Mutating a nanobody against a TraR/DksA family regulator

The surface covered by the nanobody is largely helical and mixes charged side chains with hydrophobic ones. It belongs to a TraR/DksA family transcriptional regulator from Microcella. All structures and binding outcomes described here come from computational prediction, not from measurement.

Target sequence: MSNERDEHGAADALARRRAEAAARVEQMRHELRAVQSARSTNSDDDEHDPEGATMSQAWSQVSGVLDSAVRELDELDTALERVATGDYGICRRCGRAIDPARLDARPGAALCIDCARLAG

Starting nanobody sequence: QVQLQESGGGLVQAGGSLRLSCAASGSSFSFLRSDWDRQAPGKQRELVATIIGRYLTFYADSVKGRFTISRDNAKNTVYLQMNSLKPEDTAVYYCNAKSYPDDDSSDYYWGQGTQVTVSS

The two are predicted to dock like this:
């Protein structure tokens, strides 16, 4: 097994995940804006579909998937920033290594699971 | 418990500016997403602006170019800068937010509202 592939693979894996998450965010943003535009131009805004209240409730429900995609993108950007500063995978509270399984699920984790439980 | 507190509302002449603030209480709260809604008397609640992570903002067409949503993570505060105010912007403005959880759960939080009155 090549050491170069392992190092390249870890950094490349984060970069690939980031690119996929960014593409998902952009696609979802585009689709959601298209839905907003279609509703705005076609709406009879009386009692059927009052744009203000319905827009707010519908927006909150539909955008929940976008929230998850943005969270993942932000965690990946945080992870890449920490790789660049040499802090990736190191708990900011206790200084110990963060479990690799935790980093795989939560790349942006700044605390190990024990310290995260203490924070709250 | 996390609570959202809106402030910055008031009476302003048409053409003027106000900045609304939405501050989160609680040391562990970190904004993933915030919405500003508004509700004028006799009208339905309307989505005004949304900020998601550090990547995305959305605005209602009626406020594009005049309103700007932003956030300051150090202060746990989201802002709505409202410029070129018109009498039709008169409403109670509500903040709601979704936090970054350490686990998979996501909680929504709602503010009580702040009145904005724009006189002609």

Residues are numbered sequentially along each chain, not by an antibody scheme. All mutations are in the binder. Each candidate is built from and compared with the baseline, the best design up to that point.

Candidate 1. The bottom line on Ser30Arg is improved predicted binding. Neither the serine nor the arginine at this CDR1 position keeps a steady contact with the target. Elsewhere, binder Gln44 loses contact with target Ala53, and binder Phe58 with target Trp59. The contacts do not explain the gain. Ser30Arg enters the baseline.

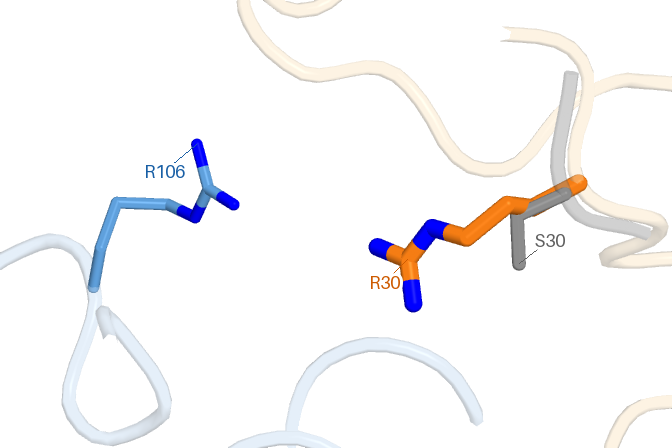
Ser30Arg is shown with target Arg106, with the old side chain in gray, the new one in orange and target residues in blue. Dashes in these pictures mark polar contacts in a single prediction; the text follows the consensus of the predictions, so the two can differ.

Candidate 2. Ile52Val + Pro101Arg merits a look, as it improves modelled binding. In CDR2, Ile52 lies against target Leu66 and Val70, while the shorter valine reaches only Val70. In CDR3, Pro101 rests on target Arg71, whereas the arginine only grazes target Arg106 and Gly120. New hydrogen bonds join binder Arg54 to target Thr78 and binder Tyr55 to the backbone of target Asp74. CDR2 may be settling more closely against the helix, but neither mutation can be credited alone. Both are carried forward.

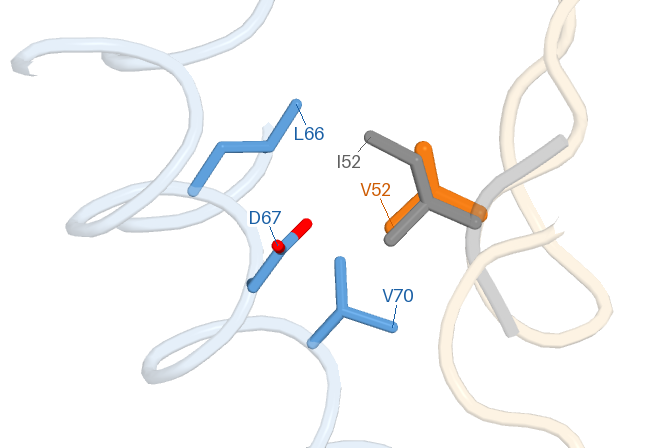
Ile52Val is shown with target Leu66, Asp67 and Val70.

Candidate 3. Under Phe58Tyr + Tyr100Glu, the interface is predicted to become much weaker. Phe58 in CDR2 sits against target Arg29, Leu32 and Leu66; the more polar tyrosine lies against target Arg33 and Gln36 instead, and the binder shifts position. Tyr100 in CDR3 leans on target Arg71 and hydrogen-bonds to target Asp74. Glutamate makes a backbone hydrogen bond to Arg71 but brings a negative charge close to Asp74. Repulsion and lost ring packing plausibly contribute, although the two mutations are not separated. The baseline stands.

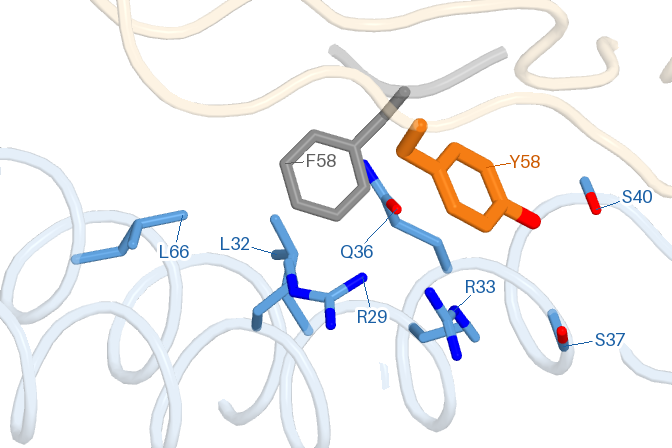
Phe58Tyr is shown with target residues including Arg29, Leu32, Arg33, Gln36 and Leu66.

Candidate 4. Introducing Arg33Thr + Leu56Val + Phe58Ile + Arg101Pro leaves predicted affinity about the same. Binder Arg33 in CDR1 forms a salt bridge with target Asp67 and a hydrogen bond to target Ser63; threonine offers just a hydrogen bond to Asp67. In CDR2, Val56 keeps target Arg29 and Leu66 but lets go of Val25, and Ile58 retains only target Leu32. The restored Pro101 has no steady partner. Binder Val52 now reaches Leu66, which may partly compensate. These positions appear to tolerate smaller side chains, at least in combination. None of the mutations is kept.

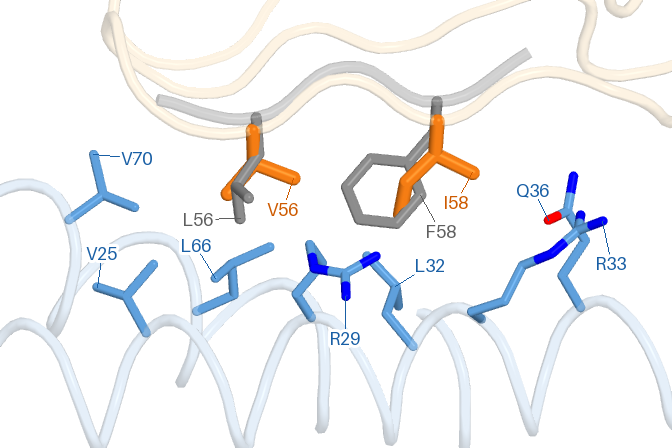
Leu56Val and Phe58Ile are shown with target residues including Val25, Arg29, Leu32 and Leu66.

Candidate 5. For Arg33Asp + Val52Thr + Tyr55Arg + Lys98Asn, the bottom line is far poorer predicted binding. The binder cannot be placed reliably, so only the old contacts can be read. Binder Arg33 and Lys98 (CDR3) both pair with target Asp67, and the mutations reverse one charge and remove the other. Val52 covers target Val70, while Tyr55 in CDR2 lies across target Val70, Leu73 and Asp74 and hydrogen-bonds to Asp77. Losing charge complementarity and hydrophobic cover together could account for the result, with no single cause identifiable. The candidate is dropped.

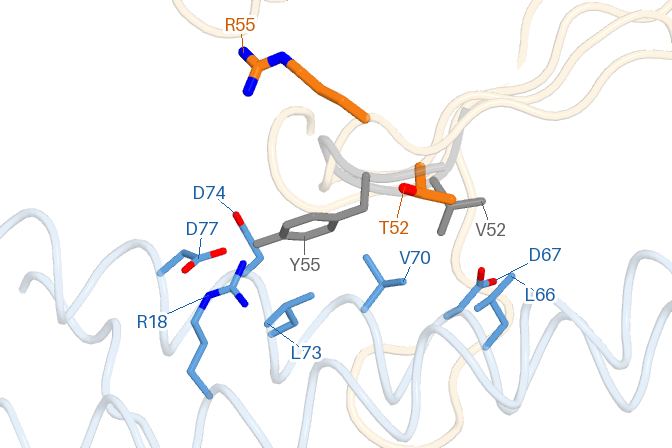
Tyr55Arg and Val52Thr, laid onto the earlier design's pose, are shown with target residues including Val70, Leu73, Asp74 and Asp77.

Candidate 6. Asp104Gln is of interest because it leaves computed binding essentially unmoved. Asp104 in CDR3 holds target Arg71 through a salt bridge and a backbone hydrogen bond, whereas the neutral glutamine has no lasting contact. Binder Arg30 meanwhile gains a salt bridge with target Asp74. Either the new pair offsets the old one or neither contributes much. The baseline is unchanged.

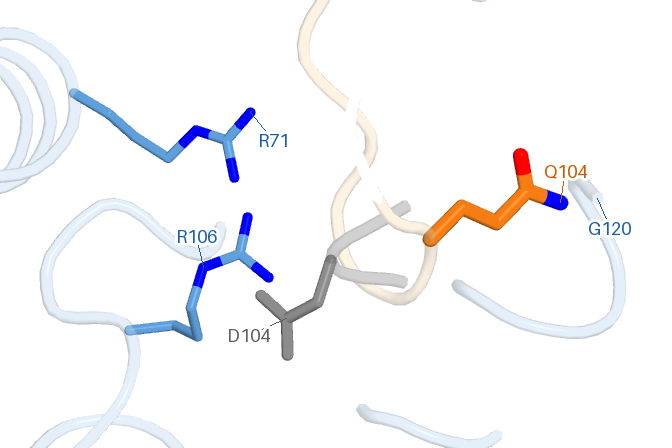
Asp104Gln is shown with target Arg71, Arg106 and Gly120.

Candidate 7. With Arg30Lys + Tyr59Pro + Tyr100Asp + Asp104Ser, the modelled interface becomes much weaker. Lys30, like the arginine it replaces, sits near the similarly charged target Arg106. Tyr59 in CDR2 makes a backbone hydrogen bond to target Gln36, while proline, which lacks an amide hydrogen, only brushes that residue. Asp100 gains a salt bridge with target Arg71, but gives up the hydrogen bond to target Asp74 and approaches the negative target Glu75. Ser104 loses hold of Arg71. Binder Tyr55 also comes away from target Val70 and Leu73, so part of the damage may be indirect. The set is discarded.

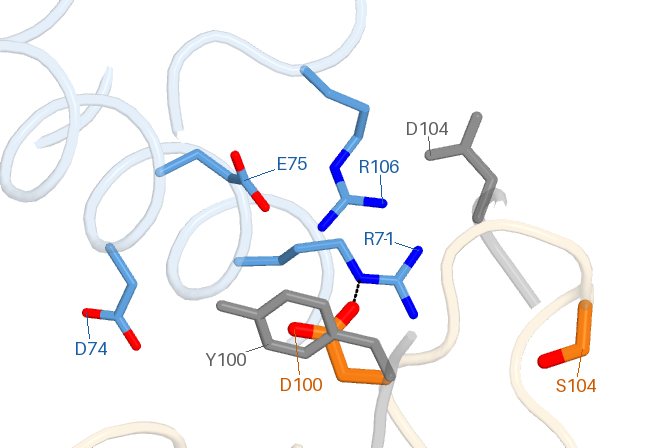
Tyr100Asp and Asp104Ser are shown with target Arg71, Asp74, Glu75 and Arg106.

Candidate 8. Introducing Leu32Ser + Tyr55Phe sharply lowers expected affinity. No dependable bound arrangement emerges. In the baseline, binder Leu32 in CDR1 rests against target Asp67 and Arg71, and serine offers much less surface for that role. Phenylalanine preserves the ring of Tyr55 but lacks the hydroxyl suited to bonding with target Asp77. Either loss could be responsible, and neither mutation is retained.

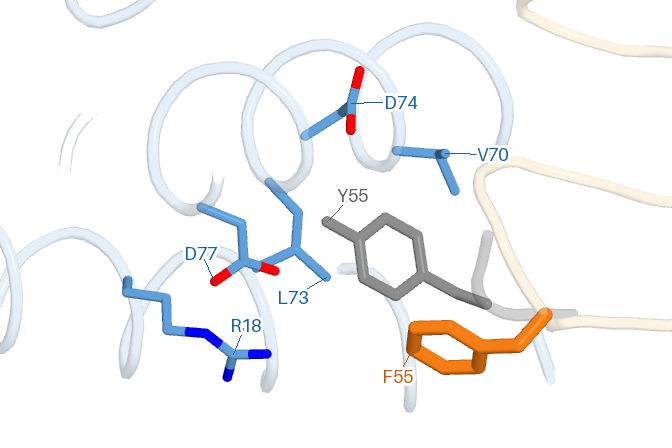
Tyr55Phe, laid onto the earlier design's pose, is shown with target Arg18, Val70, Leu73, Asp74 and Asp77.

Candidate 9. Leu56Val + Thr57Ile + Asp104Gln + Ser105Thr comes down to improved predicted binding. Val56 stays against target Arg29 and Leu66 but no longer reaches Val25. Gln104 again releases target Arg71, and binder Arg30 again pairs with target Asp74. Positions 57 in CDR2 and 105 in CDR3 have no steady contacts before or after. Binder Arg54 loses its bond to target Thr78, and binder Phe58 leaves Leu66. The contacts give no clear reason for the gain. Valine, isoleucine and threonine all branch near the backbone and might help shape the loops, but that is conjecture. All four mutations join the baseline.

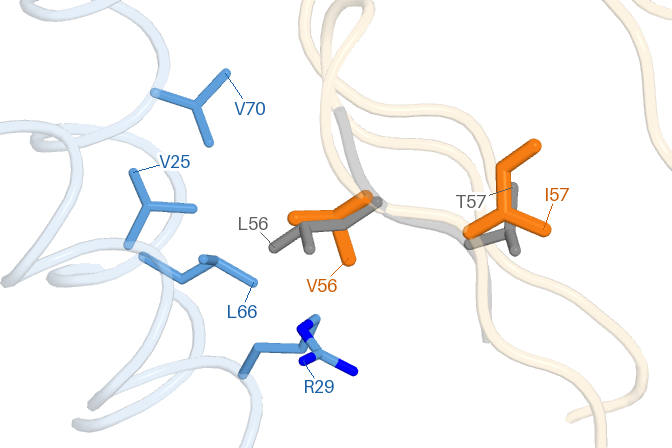
Leu56Val and Thr57Ile are shown with target Val25, Arg29, Leu66 and Val70.

Candidate 10. Tyr55Ser + Phe58Ile + Tyr100Asn + Thr105Leu deserves attention because it impairs predicted binding. Serine is too short to replace Tyr55 across target Val70, Leu73 and Asp74, and it finds no steady partner. Position 58 moves from target Arg33 and Gln36 to target Leu32. Asn100 still engages target Arg71 but not Asp74, and Leu105 only skims Arg71. The binder shifts, and its Arg30 and Arg54 lose their salt bridges with Asp74, although Arg54 makes other contacts there and with target Thr78. Since Phe58Ile is tolerated in candidate 4, the two tyrosines are the likelier losses. The baseline stands.

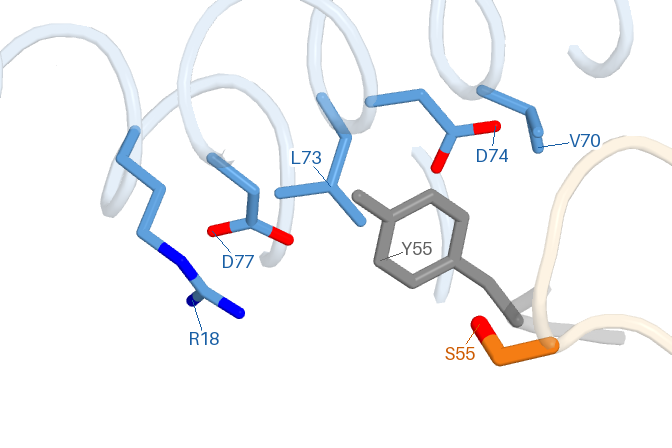
Tyr55Ser is shown with target Arg18, Val70, Leu73, Asp74 and Asp77.

Candidate 11. Under Ser106Pro + Asp107Ile, the interface is expected to be neither stronger nor weaker. Neither CDR3 position contacts the target steadily, before or after. Binder Leu32 gains target Val70, binder Asp102 pairs with target Arg102, and binder Gln104 hydrogen-bonds to target Arg71. Binder Tyr100 loses its hydrogen bond to target Asp74. These rearrangements bring no net benefit, and the pair is not adopted.

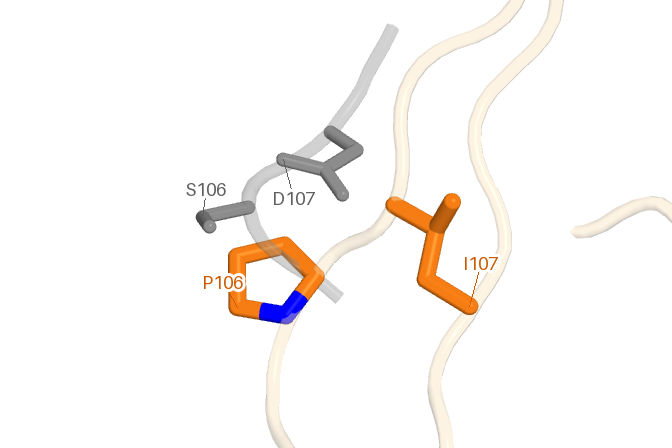
Ser106Pro and Asp107Ile are shown with the old binder laid onto the new pose and no target residue close enough to draw.

Candidate 12. Introducing Arg30Gly keeps predicted affinity roughly where it is. Glycine has no side chain, so the salt bridge with target Asp74 disappears and nothing replaces it. That bridge therefore seems dispensable, perhaps because binder Arg54 already pairs with the same aspartate. It is also unlikely to explain the gain in candidate 9. The baseline keeps Arg30.

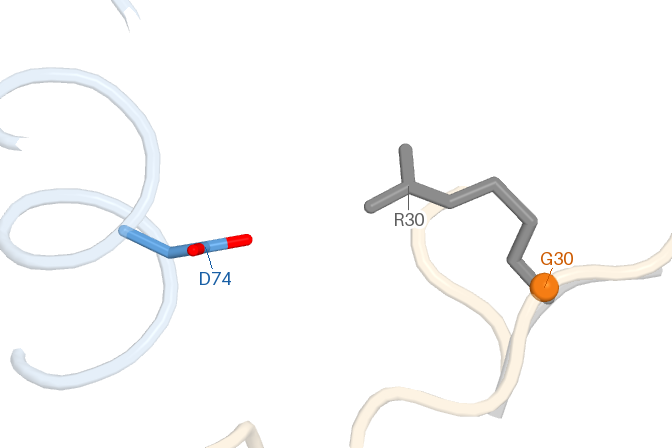
Arg30Gly is shown with target Asp74.

Candidate 13. The bottom line on Ser28Ile is essentially unaffected binding in the prediction. Neither side chain at this CDR1 position holds a contact with the target, so the added hydrophobic surface apparently has nothing to cover. Ser28 stays.

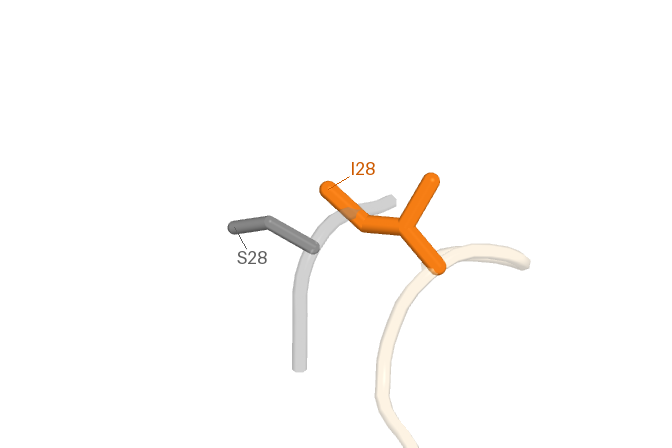
Ser28Ile is shown with no target residue close enough to draw.

Candidate 14. Ser28Ile + Ser106Pro is worth noting, as it does not appreciably move modelled binding. Both positions remain without steady partners. Binder Asp102 and Asp103 pair with target Arg102, and binder Tyr55 gains a backbone hydrogen bond to target Arg29, while binder Val56 leaves Arg29. As in candidate 11, binder Tyr100 loses its hydrogen bond to target Asp74 without a net penalty, suggesting that this bond is not its essential feature. Neither mutation is carried forward.

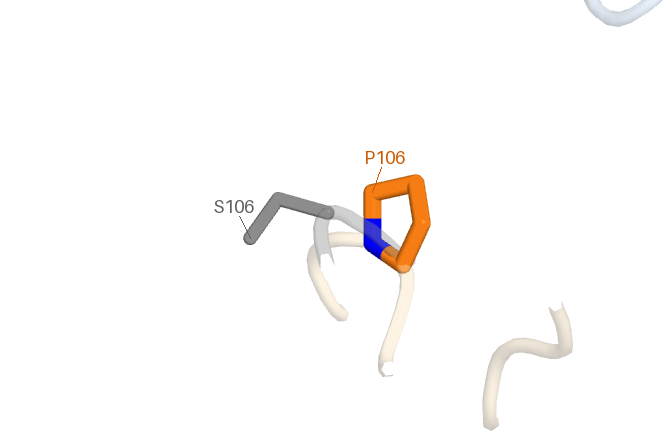
Ser106Pro is shown with the old binder laid onto the new pose and no target residue close enough to draw.

Candidate 15. Under Arg33Lys + Ile57Gln + Phe58Glu + Tyr100Lys, the predicted interface becomes weaker. Binder Lys33 hydrogen-bonds to target Ser63 but loses the arginine's salt bridge with target Asp67. Gln57 makes only glancing contact with target Arg29. Glu58 forms salt bridges with target Arg29 and Arg33, where the phenylalanine rests against Arg33 and Gln36. Lys100 pairs with target Asp74 but abandons target Arg71. Binder Arg30 loses Asp74, and binder Lys98 ends up near the positive Arg71. The new ion pairs, which must compete with water, apparently fail to repay the combined losses. The baseline is retained.

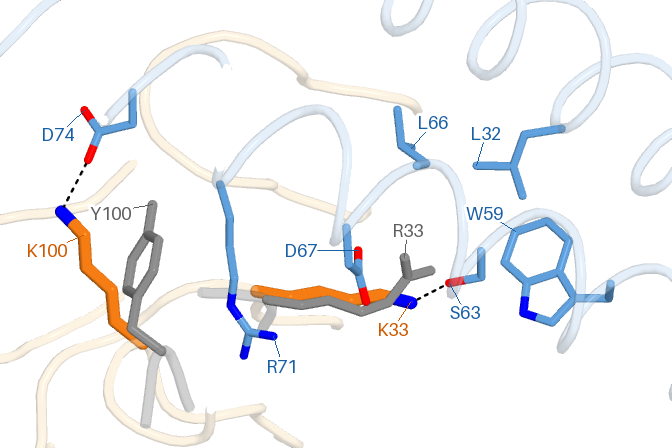
Arg33Lys and Tyr100Lys are shown with target residues including Ser63, Asp67, Arg71 and Asp74.

Candidate 16. Introducing Tyr55Thr greatly lowers predicted affinity. The tyrosine spans target Val70, Leu73 and Asp74 and hydrogen-bonds to Asp77 and the Leu73 backbone. Threonine keeps none of this and bonds to target Arg29 instead. The binder shifts, its Arg54 loses salt bridges with target Asp74 and Glu81, and its Arg30 loses Asp74. A new hydrogen bond from binder Asp61 to target Ser40 does not make up the difference. Because this mutation is made alone, it supports the inference that Tyr55 anchors CDR2 and positions the neighboring charges. It is not kept.

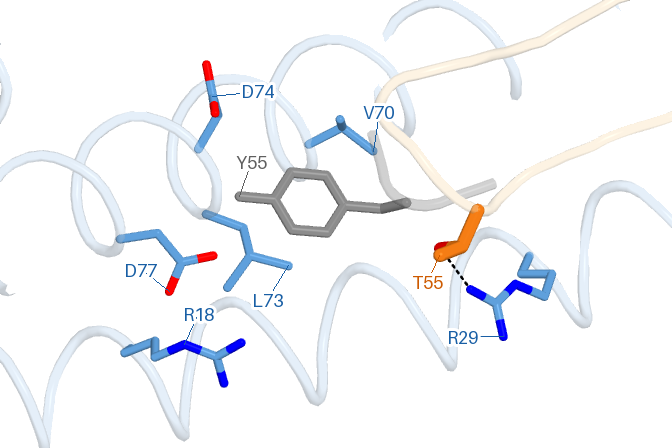
Tyr55Thr is shown with target Arg18, Arg29, Val70, Leu73, Asp74 and Asp77.

The best design overall is candidate 9, which differs from the start by Ser30Arg + Ile52Val + Leu56Val + Thr57Ile + Pro101Arg + Asp104Gln + Ser105Thr. It is predicted to bind far better than the starting nanobody, although confidence in its modelled interface is only moderate.

Final nanobody sequence: QVQLQESGGGLVQAGGSLRLSCAASGSSFRFLRSDWDRQAPGKQRELVATIVGRYVIFYADSVKGRFTISRDNAKNTVYLQMNSLKPEDTAVYYCNAKSYRDDQTSDYYWGQGTQVTVSS

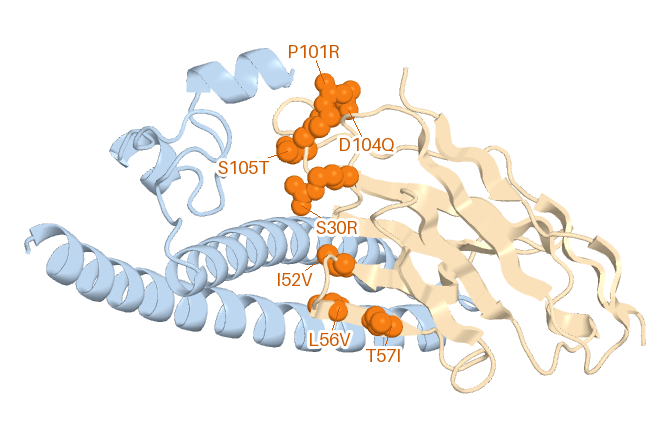
The whole final complex is shown with the target in pale blue, the binder in pale orange and side chains that differ from the start as orange spheres.

The predictions favor a binder built around the target helix running from Leu66 to Glu81. The clearest preference is for tyrosine at binder position 55, with a ring to cover target Val70 and Leu73 and a hydroxyl to reach Asp77. Tyrosine is also favored at binder position 100, against target Arg71. Every candidate replacing it fares worse, though none replaces it alone.

Around these tyrosines, the favored designs place positive side chains opposite the target's acids: binder Arg33 and Lys98 at Asp67, and binder Arg54 at Asp74 and Glu81. Binder Leu32 rests against target Asp67 and Arg71, and framework Leu47 against target Trp59. Compact hydrophobic residues suit binder positions 52 and 56, near target Val70 and Leu66, and phenylalanine or isoleucine is accommodated at 58. Binder positions 28, 30, 106 and 107 appear permissive.

The predictions argue against shrinking binder Tyr55 and, less directly, against acidic residues at binder positions 33 and 100 or trading aromatic packing for extra salt bridges.